# An Antibody Fv on a SpoIIAA-like Protein: Side Chains at the Interface

The target was a SpoIIAA-like protein from *Pontibacter akesuensis*, possibly one domain of a longer sequence. The binder was an antibody Fv, with heavy chain HC and light chain LC. Structures and binding effects alike were computed here, never measured. Residues are numbered sequentially along each chain, not by an antibody scheme.

Target sequence: MIIYHNSIITLDYNPATDILSVALPDMQAHSISEVEHCLDIIAEHIVSYDVKKLLLDSSKAVVEVGDEAYRSLILQFSRQLMKTRLQKVARIATPVASQEHRANLVAEEVHQLNPAVAYENFTGRAAALDWLLL

Starting binder: VH: QVQLVESGGGLVKPGGSLRLSCAASGFTFSSVFMSWVRQAPGKGLEWVGRILVKELDYTTDYAAPVKGRFTFSRDDSKNTLYLQMSSLKTEDTALYYCTTQHESDPKSLGGFDYWGQGTLVTVSS VL: DIQMTQSPSSLSASVGDRVTITCRASQSIKRMLNWYQQKPGKAPKFLIYAASRLAGGVPSRFRGSGSGTDFTLTISSLQPEDFATYYCQQAFTLPPTFGQGTKVEIK

The two are predicted to dock like this:
Amino acid sequence: MIIYHNSIITLDYNPATDILSVALPDMQAHSISEVEHCLDIIAEHIVSYDVKKLLLDSSKAVVEVGDEAYRSLILQFSRQLMKTRLQKVARIATPVASQEHRANLVAEEVHQLNPAVAYENFTGRAAALDWLLL
Amino acid sequence: QVQLVESGGGLVKPGGSLRLSCAASGFTFSSVFMSWVRQAPGKGLEWVGRILVKELDYTTDYAAPVKGRFTFSRDDSKNTLYLQMSSLKTEDTALYYCTTQHESDPKSLGGFDYWGQGTLVTVSS
Amino acid sequence: DIQMTQSPSSLSASVGDRVTITCRASQSIKRMLNWYQQKPGKAPKFLIYAASRLAGGVPSRFRGSGSGTDFTLTISSLQPEDFATYYCQQAFTLPPTFGQGTKVEIK
């Protein structure tokens, strides 16, 4: 069911599976502060719905911010999620190899900070959903 | 100042039809999910349904008692929400409120934050 | 559908009293519980969301608590303007559903 929508993100929550699904936007079209605000909205819904499983669809996300700005956004979001009862995060990868390399480096750093959350990267939605249901 | 004004209520016989309107002002109507909630005389609140925004194809969700009989629509150019009722039953007798769910701020998290004063629908033979 | 049961159905209280109203869900709704205040002849007023968060302009004497299936609304010192009917509502699943209401009356 759709539980939140604005000009940037839509949140779709399935209470039967406890999966929150988010399509991540094209970052070139939005400021860093707008993206931070959307990440705050995601985190608030994870707290209020006590979400255990998160699907992040990055397949259409174009992220042309500097490496440090990207790292800073993801680490800040990770710190917010450490305050939740989230157990699993599945990410659908972008087809852009250079962005995936950067994402993997930051994901390793995130895992060092928050090893209790299982994280997996996927090329397709079906495999990501199957893994979240395990 | 958010304002919602319902109209179109009245007396109708069972099996009849009625169209309710809700005129909105004081916010960006086209970006807000809209709902109808009804209250039978001396009774509690009952959700009737919702209509989403254009970007979500104006998707509707209806309560089971009204599904197939009630149709929601909206005209974003007129800032107006509509409820078309058909095959009306005596149990549809209620005060009908239009309500909002604002999407720009998580401070309402699935709540009905603004309400009109309602329009009364009486279904009686 | 998730059934919401309020207790008591009505109560009588004096100005200055502490009032507690309970709401129970038929299954876990996590923290997705809202409260509304309705005075006679008026539309409901949004009071509390996410179990414990005050809506804009709501006095601090109102407090919500709970998670899962059991929730409470507390008015720490009842004022004359607080005599009303209070409704809980779950926002966890469609359809959203309301409790039957609790009427708070002057003793």

## The starting design and how it sat

The heavy chain covered the target's first strand. HC Phe33 packed on target Ile2 and His5, HC Leu52 on Ile2, and HC Val53 and Leu56 on His5. The side chain of HC Arg50 hydrogen-bonded to the backbone of Ile2. In CDR-H3, HC Leu109 lay against Glu44 and His45 on a target helix.

The light chain took the rest of that helix and the loop after it. LC Lys30 packed on target Tyr49 and Asp50, with Lys52 close by as a like charge. LC Arg31 and Met32 packed on Ser48, and Met32 also reached Tyr49. LC Arg53 formed a salt bridge with Glu44. In CDR-L3, LC Phe92 packed on Tyr13, Pro15 and Tyr49, and Leu94 on Met1. This design was the first incumbent.

## HC p.Leu52Phe, LC p.Arg31Thr/p.Arg53Lys

The first step changed three contact residues. HC Leu52 (CDR-H2) packed on target Ile2; LC Arg31 (CDR-L1) packed on Ser48 and shared a backbone-to-backbone hydrogen bond with it; LC Arg53 (CDR-L2) held the salt bridge with Glu44.

For the target, the combination was predicted to be strongly unfavorable, and the incumbent stayed. The model gave no reliable placement for the new side chains. Threonine is shorter than arginine and uncharged, so lost reach at LC 31 may have contributed, but the three effects cannot be separated.

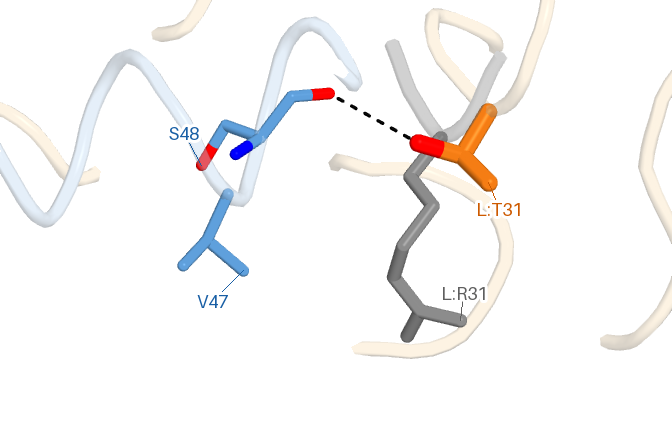
Close-up of LC p.Arg31Thr, with the old side chain in gray, the new one in orange, and target Val47 and Ser48 in blue. Throughout, dashed lines are the polar contacts of just the one model drawn; some don't hold up in repeat predictions, and the text doesn't count them.

## HC p.Gly110Leu

HC Gly110, in CDR-H3, had no steady contact with the target. This single substitution gave it a large nonpolar side chain.

With p.Gly110Leu, binding was predicted to come out far weaker than for the incumbent, which was retained. The leucine could not be placed with confidence, so no contact explains the result. Its added bulk may not have suited the loop as it then was.

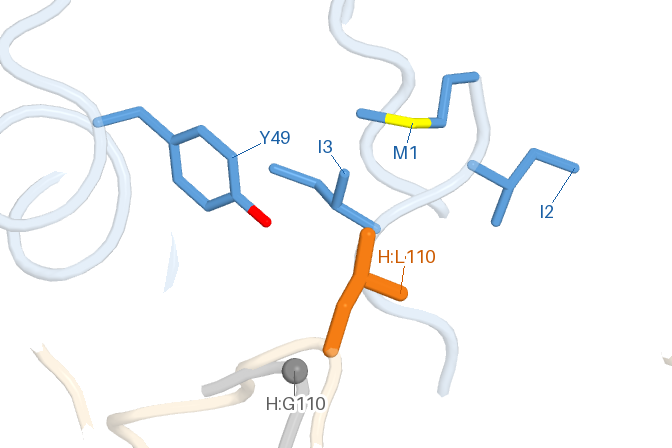
Close-up of HC p.Gly110Leu, with target Met1, Ile2, Ile3 and Tyr49 drawn.

## HC p.Glu55Ser

HC Glu55, in CDR-H2, made only marginal contact with target His5. Serine is smaller and carries no charge.

The computed outcome of this change was a large decline in binding, and the incumbent was unchanged. Ser55 did gain a hydrogen bond to His5, and LC Lys30 gained one to the backbone of Asp50. Elsewhere, HC Leu52 lost its packing on Ile2, LC Arg31 its backbone hydrogen bond with Ser48, and LC Phe92 its packing on Tyr49. The new polar contacts probably did not make up for those losses.

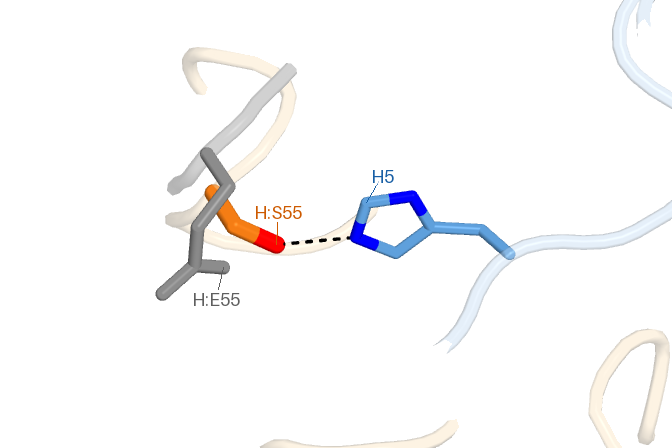
Close-up of HC p.Glu55Ser, with target His5 drawn.

## HC p.Phe33Tyr/p.Pro106Leu, LC p.Lys30Tyr

HC Phe33 (CDR-H1) packed on target Ile2 and His5, while HC Pro106 (CDR-H3) only grazed Glu44. LC Lys30 (CDR-L1) packed on Tyr49 and Asp50, near Lys52.

Binding was predicted to deteriorate greatly versus the incumbent, which remained in place. None of the three new side chains had a dependable pose. Replacing lysine with tyrosine removed a positive charge beside the acidic Asp50, a possible cost, though the blame cannot be assigned within the group.

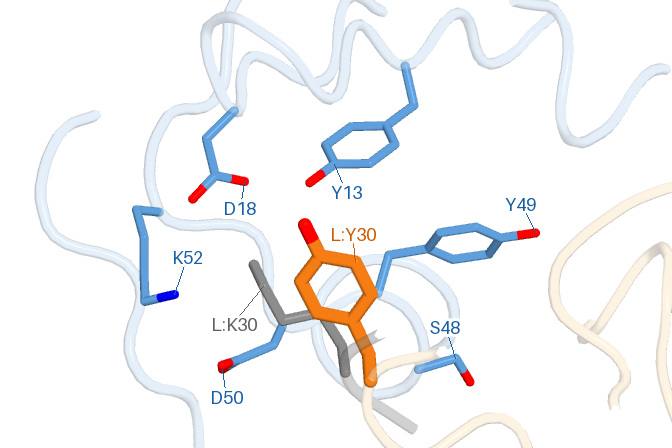
Close-up of LC p.Lys30Tyr, with target Tyr13, Asp18, Ser48, Tyr49, Asp50 and Lys52 drawn.

## HC p.Phe33Met/p.Leu56Pro, LC p.Ala50Arg

HC Phe33 again lay on target Ile2 and His5, and HC Leu56 (CDR-H2) packed on His5. LC Ala50 (CDR-L2) came only marginally close to Ser48.

The combination appeared highly detrimental to binding in the predictions, and the incumbent stood. With no trustworthy placement for the replacements, the contacts do not say why. One plausible factor is the loss of an aromatic ring at HC 33, but the other two substitutions could have mattered as much.

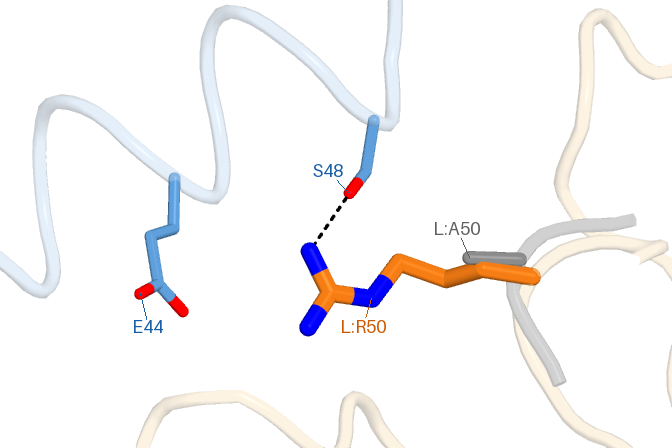
Close-up of LC p.Ala50Arg, with target Glu44 and Ser48 drawn.

## HC p.Ser104Pro/p.Leu109Phe, LC p.Met32Ile

HC Ser104 (CDR-H3) had marginal contact with target Tyr4 and His37. HC Leu109, in the same loop, packed on Glu44 and His45, and LC Met32 (CDR-L1) on Ser48 and Tyr49.

For the target, this set was predicted to be favorable, and all three substitutions were carried into a new incumbent. HC Phe109 kept both of leucine's contacts and added Ser48; LC Ile32 kept those of methionine; HC Pro104 touched nothing steadily. The LC Arg53 salt bridge with Glu44 and a backbone hydrogen bond from LC Ala91 to Tyr49 were lost. Phenylalanine's larger nonpolar surface may have helped offset this, although the gain belongs to the group.

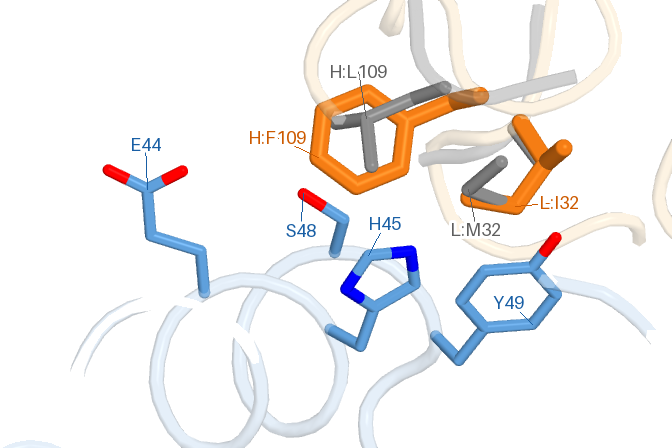
Close-up of HC p.Leu109Phe and LC p.Met32Ile, with target Glu44, His45, Ser48 and Tyr49 drawn.

## HC p.Glu55Leu/p.Phe109Thr, LC p.Lys30Met

HC Glu55 sat at the margin of target His5, and the newly installed HC Phe109 packed on Glu44, His45 and Ser48. LC Lys30 now hydrogen-bonded to the backbone of Tyr49 while packing on Tyr49 and Asp50.

With these substitutions, binding was predicted to come out far weaker than for the incumbent, which was kept. No new side chain was placed reliably. Methionine cannot supply lysine's charge or its side-chain hydrogen bond, and threonine is much smaller than phenylalanine; either may have contributed.

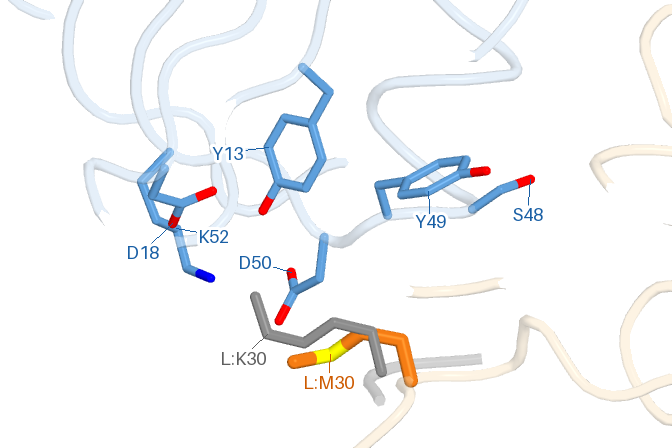
Close-up of LC p.Lys30Met, with target Tyr13, Asp18, Ser48, Tyr49, Asp50 and Lys52 drawn.

## HC p.Phe33His/p.Lys107Tyr, LC p.Leu94Ile

HC Phe33 packed on target Ile2 and His5, HC Lys107 (CDR-H3) on Glu44, and LC Leu94 (CDR-L3) on Met1.

The computed outcome was a large decline, leaving the incumbent as it was. The new side chains lacked a dependable pose. Tyrosine at HC 107 gave up a positive charge near acidic Glu44, which may have been costly, but the other two substitutions clouded the reading.

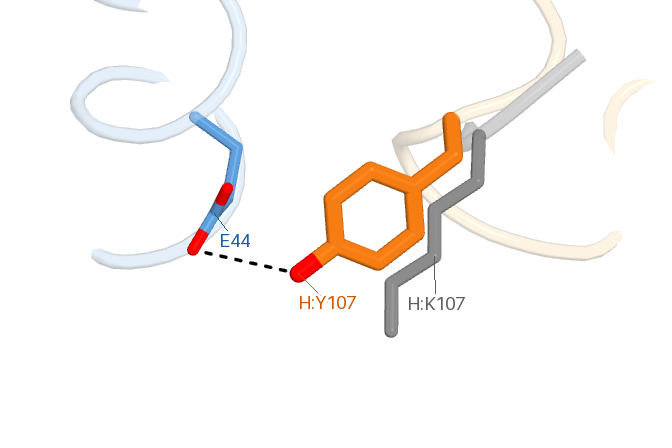
Close-up of HC p.Lys107Tyr, with target Glu44 drawn.

## HC p.Pro106Glu, LC p.Ile32Leu/p.Thr93Val

HC Pro106 skimmed target Tyr4 and Ile41. LC Ile32 packed on Ser48 and Tyr49, and LC Thr93 (CDR-L3) on Pro15.

Binding was predicted to deteriorate greatly versus the incumbent, which was not replaced. Both light-chain replacements kept the contacts of their predecessors, whereas HC Glu106 had no steady one and HC Glu103 lost its packing on Tyr4. Those modest changes do not fully explain so large a drop.

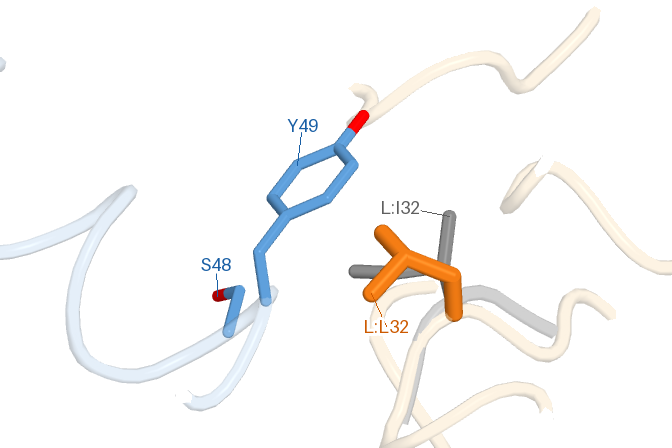
Close-up of LC p.Ile32Leu, with target Ser48 and Tyr49 drawn.

## HC p.Gln101Glu/p.Gly110Leu, LC p.Pro96Phe

None of the three original residues, HC Gln101 and Gly110 in CDR-H3 or LC Pro96 in CDR-L3, held a steady target contact. HC p.Gly110Leu was being tried again, now in a changed loop and with different partners.

Together they appeared beneficial to binding in the predictions, and all three entered the new incumbent. HC Leu110 packed on target Ile3 and LC Phe96 on Met1; HC Glu101 still touched nothing steadily, and HC Glu103 lost its packing on Tyr4. The added nonpolar contacts are a likely source of the gain, though no single substitution can claim it.

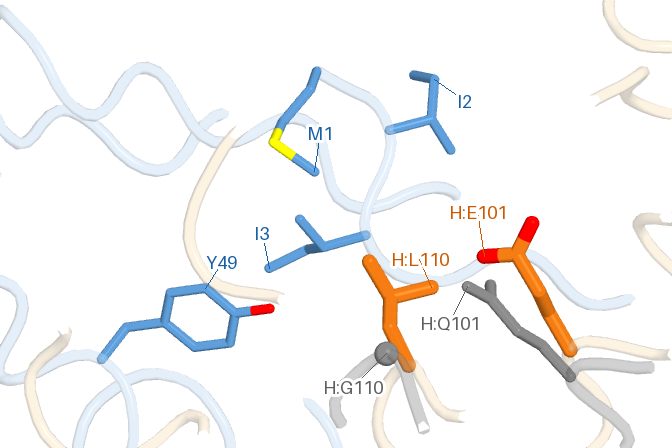
Close-up of HC p.Gly110Leu and p.Gln101Glu, with target Met1, Ile2, Ile3 and Tyr49 drawn.

## LC p.Leu94Phe

LC Leu94 packed on target Met1, near the start of the first strand. This step changed it alone, to a larger aromatic residue.

For the target, p.Leu94Phe was predicted to be favorable, and it was carried forward in a new incumbent. Phe94 packed on the same Met1. Its larger nonpolar surface probably strengthened that contact, and here the gain can be credited to one substitution.

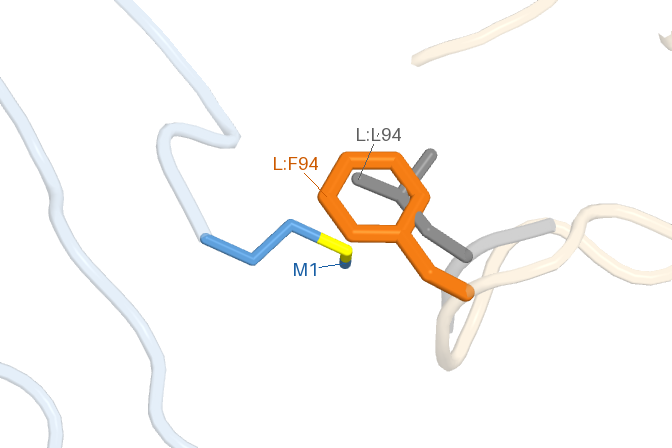
Close-up of LC p.Leu94Phe, with target Met1 drawn.

## HC p.Phe33Ile/p.Leu56Phe, LC p.Ile32Met

HC Phe33 packed on target Ile2 and His5, HC Leu56 on His5, and LC Ile32 on Ser48 and Tyr49. The last substitution restored the starting methionine.

With this set, binding was predicted to come out weaker than for the incumbent, which held its place. HC Ile33 kept only His5, while HC Phe56 spread over Ile2, His5 and Thr10. LC Met32 kept both contacts. HC Pro104 lost its packing on Tyr4 and its backbone hydrogen bond there, and HC Phe109 its packing on Tyr49. Phe56's wider contact apparently did not compensate.

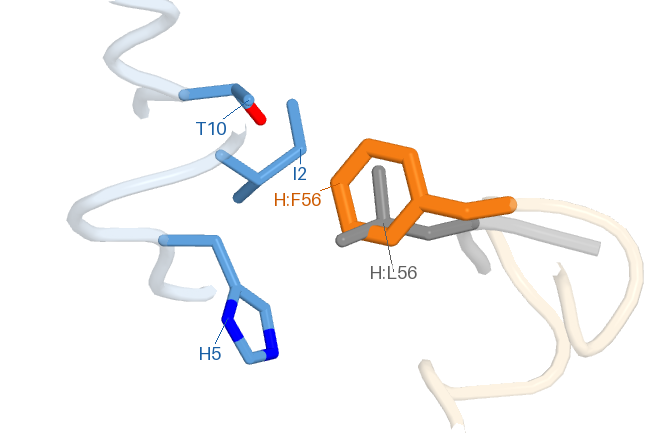
Close-up of HC p.Leu56Phe, with target Ile2, His5 and Thr10 drawn.

## HC p.Phe109Met, LC p.Arg53Gly/p.Phe92Tyr

HC Phe109 now packed on target Glu44, His45, Ser48 and Tyr49. LC Arg53 again held its salt bridge with Glu44, and LC Phe92 packed on Tyr13, Pro15 and Tyr49.

The computed outcome was a large decline, and the incumbent stayed. The replacements had no reliable placement. Glycine cannot form arginine's salt bridge, a plausible part of the loss, but the other two substitutions also altered central contacts.

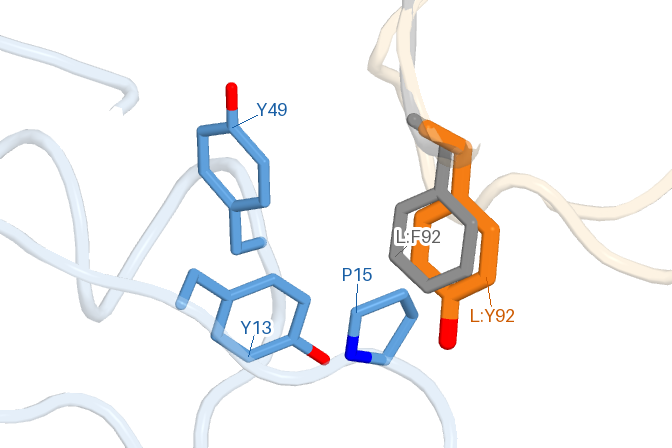
Close-up of LC p.Phe92Tyr, with the variant laid onto the earlier design's pose and target Tyr13, Pro15 and Tyr49 drawn.

## LC p.Ile32Arg

LC Ile32 packed on target Ser48 and Tyr49. This single substitution put a long, charged side chain in its place.

Binding was predicted to deteriorate greatly versus the incumbent, which was retained. Arg32 still packed on both residues and even hydrogen-bonded to them, yet HC Pro104 lost its contacts with Tyr4 and HC Phe109 its packing on Tyr49. A positive charge probably fitted poorly where a nonpolar side chain had packed.

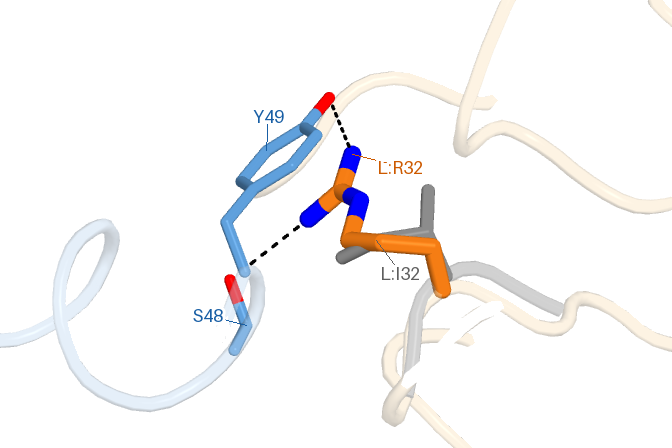
Close-up of LC p.Ile32Arg, with target Ser48 and Tyr49 drawn.

## HC p.Leu52Val/p.Pro104Gly, LC p.Phe94Leu

HC Leu52 packed on target Ile2. HC Pro104 packed on Tyr4 and Asn6, and its backbone hydrogen-bonded to Tyr4. LC Phe94 packed on Met1; its substitution restored the starting leucine.

The combination appeared highly detrimental to binding in the predictions, and the incumbent was unchanged. HC Val52 and Gly104 had no steady contact, though LC Leu94 kept Met1. HC Leu56 gained Ile2 and HC Pro106 gained His37, while HC Phe109 lost Tyr49. The smaller side chains at HC 52 and 104 probably left too little packing surface.

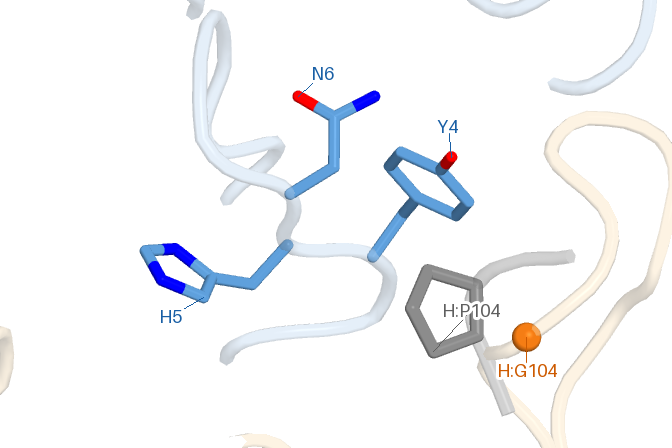
Close-up of HC p.Pro104Gly, with target Tyr4, His5 and Asn6 drawn.

## The final design

The incumbent set by LC p.Leu94Phe was therefore the overall best, with predicted binding far stronger than the start. It carried HC p.Gln101Glu/p.Ser104Pro/p.Leu109Phe/p.Gly110Leu and LC p.Met32Ile/p.Leu94Phe/p.Pro96Phe.

Final binder: VH: QVQLVESGGGLVKPGGSLRLSCAASGFTFSSVFMSWVRQAPGKGLEWVGRILVKELDYTTDYAAPVKGRFTFSRDDSKNTLYLQMSSLKTEDTALYYCTTEHEPDPKSFLGFDYWGQGTLVTVSS VL: DIQMTQSPSSLSASVGDRVTITCRASQSIKRILNWYQQKPGKAPKFLIYAASRLAGGVPSRFRGSGSGTDFTLTISSLQPEDFATYYCQQAFTFPFTFGQGTKVEIK

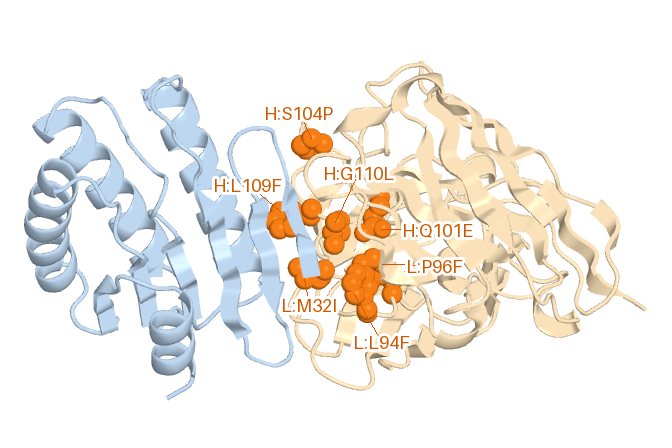
The whole final complex, with the target in pale blue, the binder in pale orange, and side chains that differ from the start as orange spheres.

## What this target wants from a binder

The predictions favored nonpolar packing along the target's first strand. At HC 33, phenylalanine covered Ile2 and His5, and no set replacing it did better. Leucine at HC 52 suited Ile2; leucine at HC 56 suited His5, and a larger ring there won more contacts without a better overall result. At the strand's start, Met1 favored phenylalanine at LC 94, the clearest single gain. LC Phe96 and HC Leu110 added packing on Met1 and Ile3, but HC Leu110 was favorable only in the later, altered context.

On the helix, HC 109 favored a large aromatic side chain against Glu44, His45, Ser48 and Tyr49. LC 32 favored a nonpolar one; isoleucine served in the best design, and arginine was clearly disfavored on its own. LC Phe92 was worth keeping on Tyr13, Pro15 and Tyr49.

Charge mattered at the edges. The predictions favored keeping LC Arg53 opposite Glu44 and LC Lys30 beside Tyr49 and Asp50, though their replacements were never tested alone. HC Glu55 also merited keeping despite its slight contact, since serine alone was costly. The pattern advises against trading broad nonpolar contact for an isolated hydrogen bond, and against judging a substitution by its own contacts without checking what shifts elsewhere.